User: Which surface of the target does this binder cover? The target is the Essential protein Yae1 N-terminal domain-containing protein from a Deltaproteobacteria bacterium, and the design is an 87-residue minibinder.

Target: MDAYEARMKWKLDHDSALDDALTRGLKQGRAEGMEEGREQGRAEGIKKGIEKGIEKGIEKGMEKGREEGFLRSKMDIAKKMLDKGYAYDAISECTGMDVTELEKLASHR

Starting binder: MNREAQEIFELFEELAEESLERAKKNENPKPEQIYLDELFIYAEKYFKKKDNGDELLRLLRKIFGKTRKEVIEAAKRKRKRRRRRKS

Predicted complex (target, then binder):
Amino acid sequence: MDAYEARMKWKLDHDSALDDALTRGLKQGRAEGMEEGREQGRAEGIKKGIEKGIEKGIEKGMEKGREEGFLRSKMDIAKKMLDKGYAYDAISECTGMDVTELEKLASHR
Amino acid sequence: MNREAQEIFELFEELAEESLERAKKNENPKPEQIYLDELFIYAEKYFKKKDNGDELLRLLRKIFGKTRKEVIEAAKRKRKRRRRRKS
């Protein structure tokens, strides 16, 4: 709470705090989702196979979701800047996208 | 030049607001929390290079922090309403 209200005039290190919060949130979300499902499944044998499959699926889903989240935010910035008529140089400065990527995005809308 | 930075500031505000609107429709706040965190990283990289970027970034940090908390609260309200239905 105080970190967000500390105002940016103190220039807190947002990258480190955001990365730590993101990592903890992903781990907790995985654990919470699995805990809720486990209360129902107590049958022997079948639960072991299901548990291992769920653990693998969550791990892969978190990696894929993280990669897609990075791509989505970059694409949303670029799309809005294109819609507002910004030059490719300004969009590249904001998103890191090169001209080839921006041309593909503009042609697909 | 200063006009462009103000317009890009407003663009980040719009994206944060859209993230919150999506979060109101979902019980899981995590995708929008990640989205907001990554948006802010882009904002930091952009505004650190601008002459008055520190002031705009300070305002965006407050806005994104508030929005991130609202995303969490919106998900809590949705979960609470669903639990009441499942009596």

Advisor: Two binder helices cover a largely helical surface toward the target's C-terminus. The target offers nonpolar F70, I77, M81 and C94, bordered by Y86 and the charged R72, D76, K80 and E93. All structures and outcomes here come from computational predictions of the complex, with nothing measured.

User: What does L39Y do, in the binder's second helix?

Advisor: It is predicted to destabilize the complex, so the starting design remains the parent, the best design so far. Leucine rests against target S73 and I77. Tyrosine's contacts are uncertain because the variant cannot be placed reliably, which leaves the cause open.

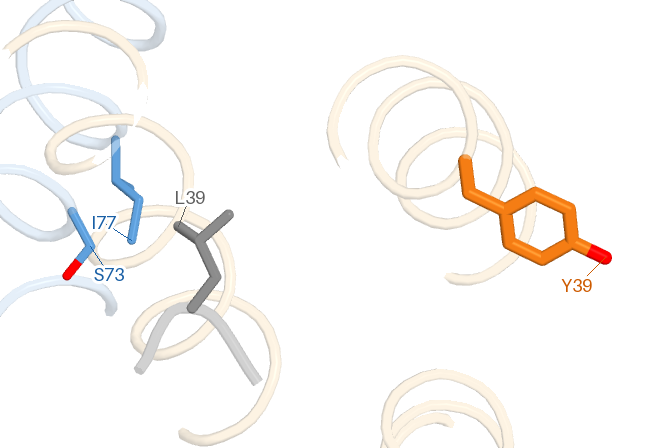
L39Y is laid onto the parent's pose by target S73 and I77, with the old side chain gray, the new one orange and target residues blue. Throughout, dashed lines are the polar contacts of just the one model drawn; some don't hold up in repeat predictions, and the text doesn't count them.

User: And P31M+I34F, earlier in that helix?

Advisor: The modelled interaction gets much stronger, and this variant becomes the parent. Proline has no consistent partner, whereas methionine reaches target E68. The binder shifts, and position 34 trades target L22 for M62, G65 and R66. Glycine's lack of a side chain plausibly lets the ring lie close to the target helix, though neither substitution can be credited alone.

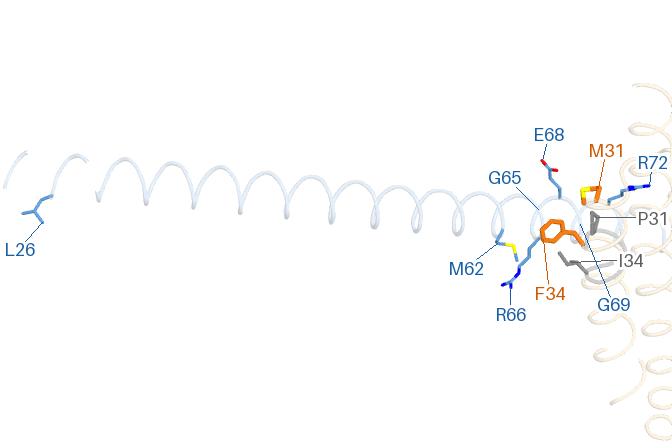
P31M+I34F is shown with target M62, G65, R66 and E68.

User: How does M31I+E38H fare?

Advisor: The pair is predicted to destabilize the complex greatly and is dropped. Isoleucine still meets target E68, while histidine keeps glutamate's contact with target F70 but loses G69. Either the shorter, branched side chain at 31 or the ring at 38 could fit poorly.

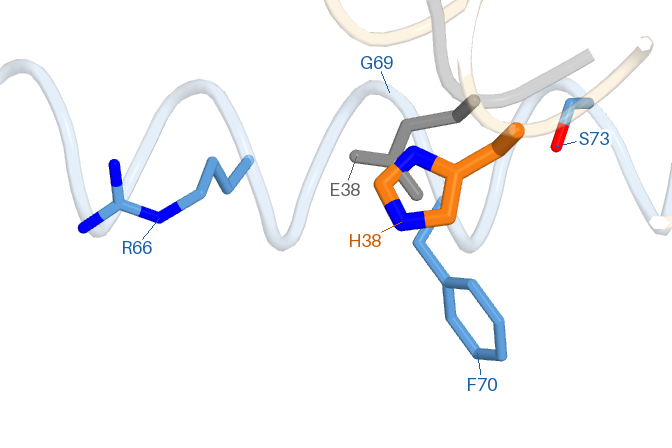
E38H appears beside target G69 and F70.

User: What about E7M+M31T, one substitution in each helix?

Advisor: The modelled interaction gets much weaker, so the parent stays. Position 7 exchanges a hydrogen bond to target Y86 for nonpolar contact. Threonine adds a hydrogen bond to target E68, but binder E38 and Y42 lose touch with target G69 and S73, respectively. The cost could arise in either helix.

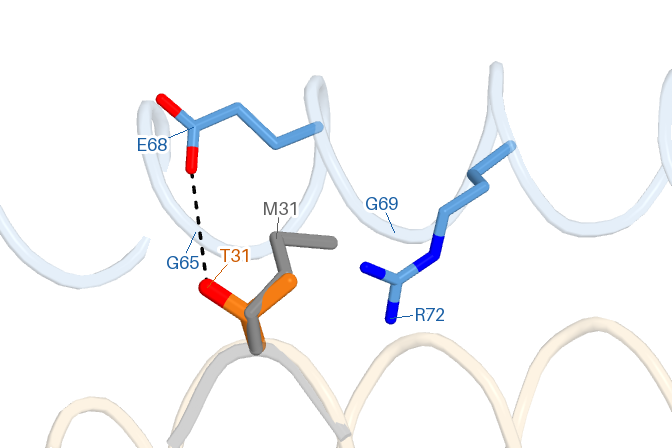
M31T is shown near target E68, with the old binder laid onto the new pose.

User: And M31R alone?

Advisor: It is predicted to destabilize the complex severely and is not kept. Arginine lies against target E68 as methionine does, but brings a positive charge close to target R72. Repulsion is a likely contributor, and the same contacts with target G69 and S73 disappear. Methionine may suit this spot by being both long and uncharged.

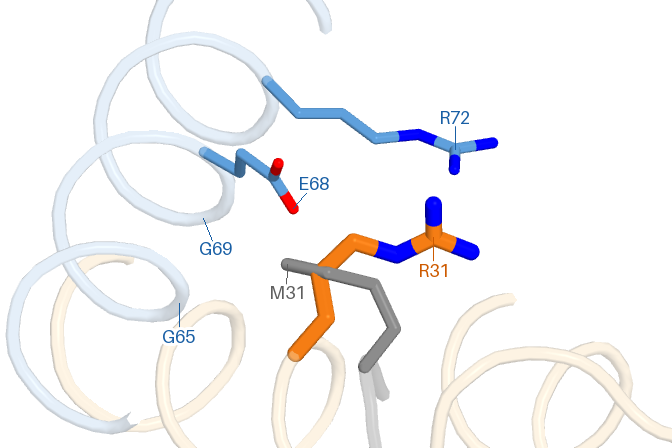
M31R is drawn with target E68 and R72.

User: What happens with Y46F, late in the second helix?

Advisor: The modelled interaction becomes much weaker, and tyrosine stays. Both rings touch target C94, differing only by a hydroxyl. Binder Y42 loses target S73, but the contacts do not explain so large an effect.

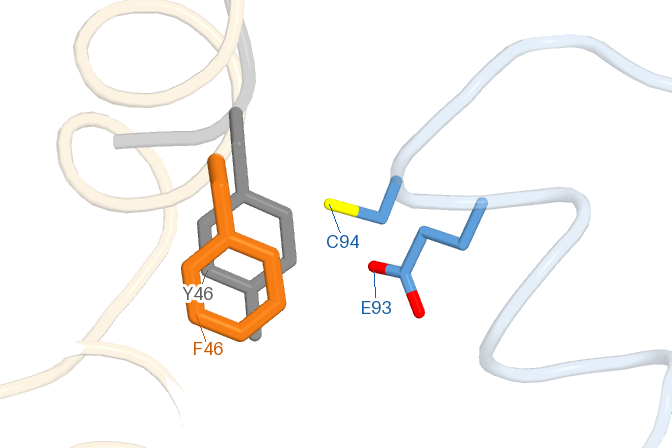
Y46F sits beside target E93 and C94.

User: What does E38G do, midway along that helix?

Advisor: It is predicted to stabilize the complex and is carried forward. Glutamate lies against target G69 and F70, while glycine only grazes F70 and S73. Binder D37 and I41 now meet target F70, as binder Y42 loses F70 and S73. Removing the side chain may give its neighbours room to settle around the target's ring.

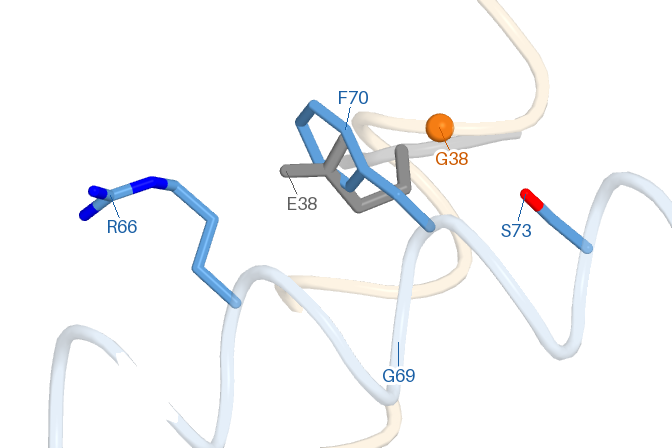
E38G is shown facing target G69, F70 and S73.

User: And Y35I, a helical turn away?

Advisor: The modelled interaction gets stronger, making this the new parent. Tyrosine touches target R72, S73 and D76 and hydrogen-bonds to D76; isoleucine keeps only R72. However, salt bridges form from binder R22 to target D76 and from binder E14 to target K84. The first helix also gains contact with target C94 and sheds some with M81 and Y86. The smaller side chain may permit a rearrangement worth more than its lost hydrogen bond.

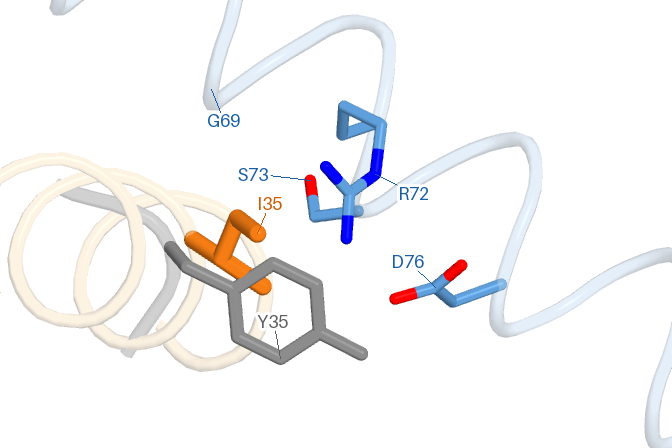
Y35I appears with target R72, S73 and D76.

User: What about swapping leucine and tyrosine with L39Y+Y42L?

Advisor: Predicted stability is about the same, so the parent stays. Position 39 keeps target S73 and I77 and adds a hydrogen bond to D76. Position 42 keeps target F70, K74 and I77 while trading T95 for S73. Both arrangements cover much the same surface, which may explain the tie.

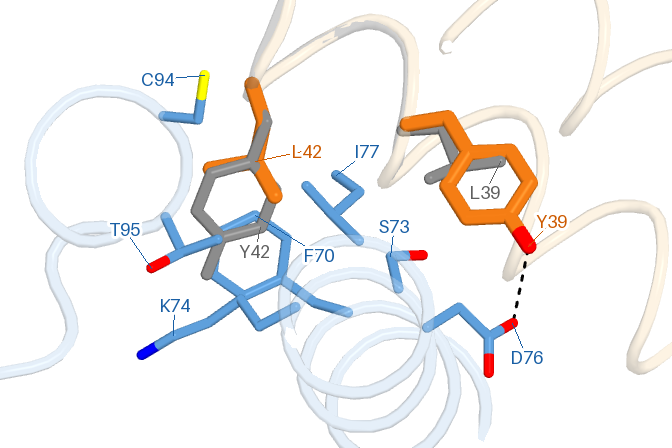
L39Y+Y42L is drawn with target F70, S73, K74, D76 and I77.

User: How does G38Y turn out?

Advisor: It is predicted to destabilize the complex sharply, and glycine is retained. Tyrosine presses against target G69 and F70, where glycine makes little contact, but binder I41 loses F70. This supports the inference that bulk at 38 obstructs a better fit by neighbouring residues.

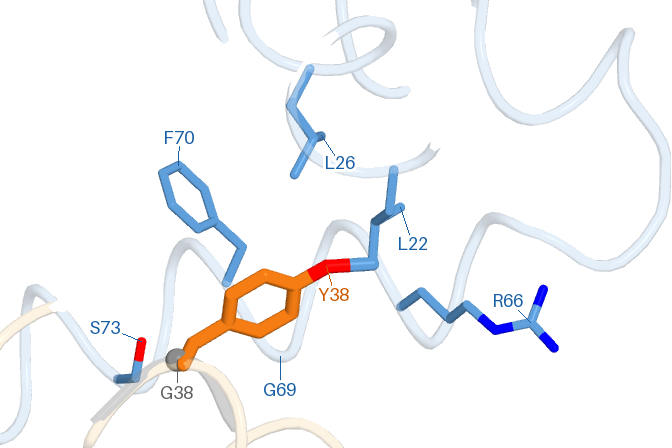
G38Y is shown near target G69 and F70, with the old binder laid onto the new pose.

User: What does L39Y alone do on the current parent?

Advisor: The modelled interaction hardly changes, and leucine stays. Tyrosine preserves the contacts with target S73 and I77 and hydrogen-bonds to D76, while binder M31 loses target E68. Its penalty in the starting design apparently depends on the surrounding residues.

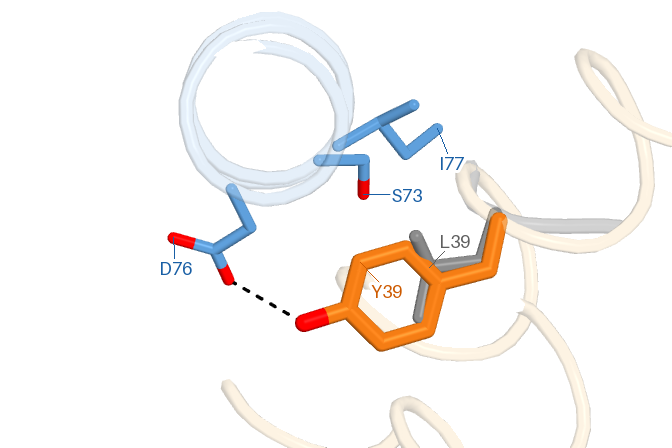
L39Y is pictured with target S73, D76 and I77.

User: And Y46F on this parent?

Advisor: Predicted stability is essentially unchanged, so it is not adopted. Either ring rests on target E93 and C94. The hydroxyl seems dispensable here, although removing it is costly in the earlier parent, a difference the contacts leave unexplained.

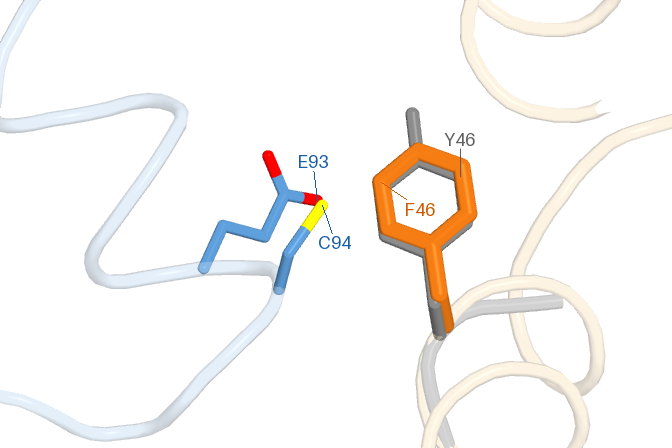
Y46F is displayed against target E93 and C94.

User: What about E7G+K50Y, in the first helix and a loop?

Advisor: The modelled interaction stays about level, and the parent stands. Position 7 only brushes target Y86 either way. Tyrosine at 50 gives up lysine's salt bridge to target E93 and finds no lasting partner. Binder K49 takes over that bridge, which may compensate.

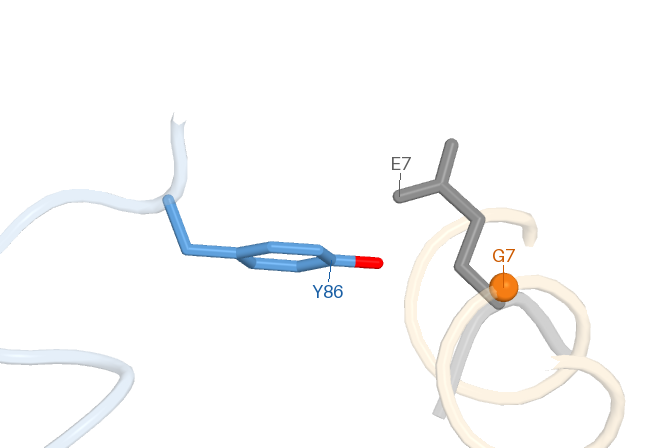
E7G is shown near target Y86.

User: How about L11V+Y42L, across both helices?

Advisor: There is little predicted change, and neither is kept. Valine reaches the same target K80, M81 and K84 as leucine, and position 42 again trades target T95 for S73. Smaller hydrophobic side chains appear adequate at both sites.

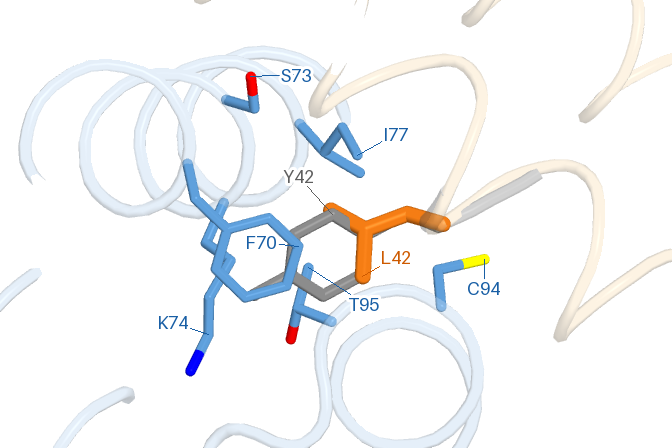
Y42L appears among target F70, S73, K74, I77 and T95.

User: And Y42L+Y46F?

Advisor: The complex is predicted to be about as stable, so both tyrosines remain. Position 42 loses target I77 and T95 while gaining S73, and position 46 keeps target C94 but loses E93. Binder E7 regains its hydrogen bond to target Y86 as binder E14 loses its bridge to target K84. Such gains and losses may cancel.

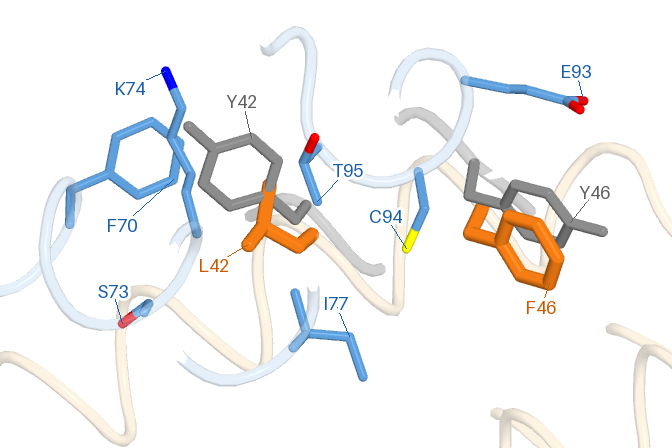
Y42L+Y46F is drawn with target F70, K74, I77, E93 and C94.

User: What does L11V do by itself?

Advisor: It leaves the modelled interaction much as it is, and the parent is unchanged. Valine retains target K80, M81 and K84 and also touches Y86, an extra contact with no clear benefit.

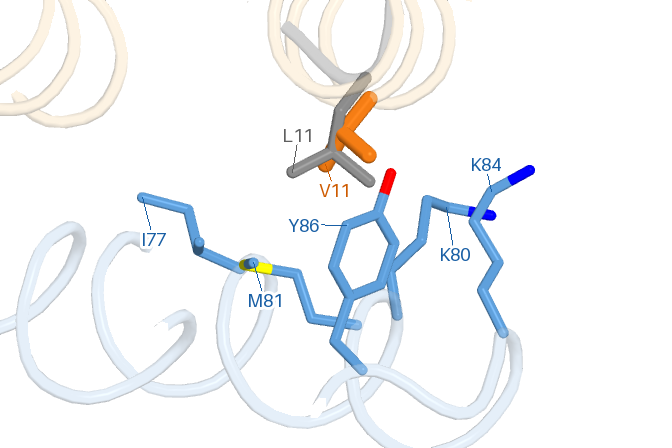
L11V sits among target K80, M81, K84 and Y86.

User: And L11F+E18Q, both in the first helix?

Advisor: The modelled interaction gets far weaker, and the pair is dropped. Phenylalanine adds target I77 to leucine's contacts. Glutamine replaces a salt bridge to target K80 with a hydrogen bond, and binder E14 loses its bridge to K80 too. Lost charge pairing or crowding by the ring could be responsible, but this variant cannot separate them.

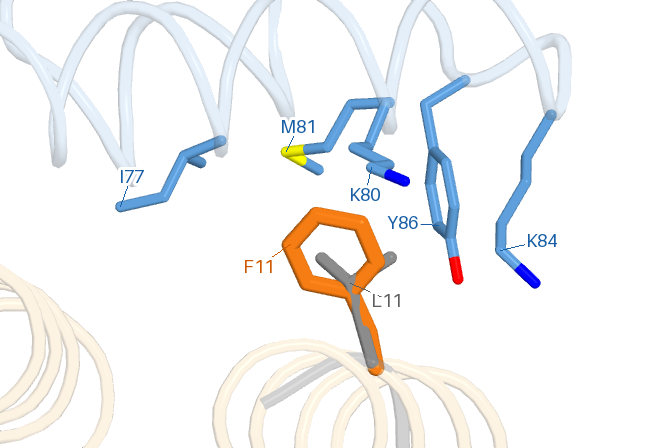
L11F is shown by target I77, K80, M81 and K84, with the old binder laid onto the new pose.

User: Which design comes out best overall?

Advisor: The one carrying P31M+I34F+Y35I+E38G. Its modelled interaction is much stronger than the starting design's, and its interface is predicted with confidence.

Final binder: MNREAQEIFELFEELAEESLERAKKNENPKMEQFILDGLFIYAEKYFKKKDNGDELLRLLRKIFGKTRKEVIEAAKRKRKRRRRRKS

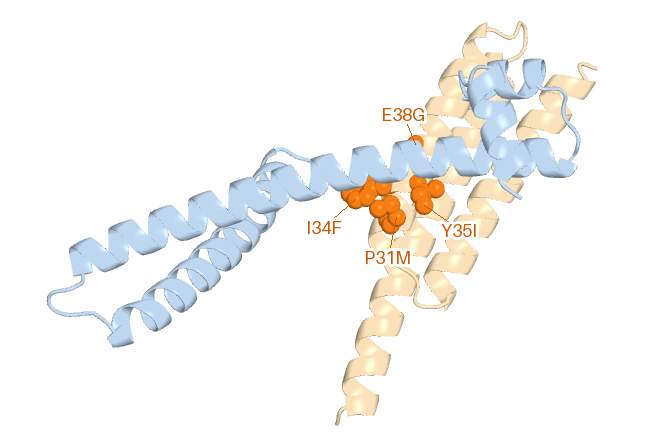
The final complex shows the target in pale blue and the binder in pale orange, with side chains that differ from the start as orange spheres.

User: So what does this target want from a binder?

Advisor: The predictions favor a hydrophobic face with complementary charges along its edge. Binder I8, L11, F12, L15, L39, Y42 and Y46 cover the patch around target I77, M81 and C94. Acidic binder residues at 14 and 18 pair with target K80, and 14 also with K84, while basic ones at 22 and 50 pair with target D76 and E93.

In the binder's second helix, they favor methionine at 31 together with phenylalanine at 34, isoleucine over tyrosine at 35, and glycine at 38, which seems to leave room for target F70. Valine at 11 and leucine at 42 are tolerated without gain.

They disfavor bulk at 38 and positive charge at 31. Shorter branched residues at 31, a ring at 11 and loss of the charge at 18 are also suspect, though each appears only in a combination. Tyrosine at 39 and phenylalanine at 46 are costly in one parent and neutral in another, so they need judging in the design that will carry them.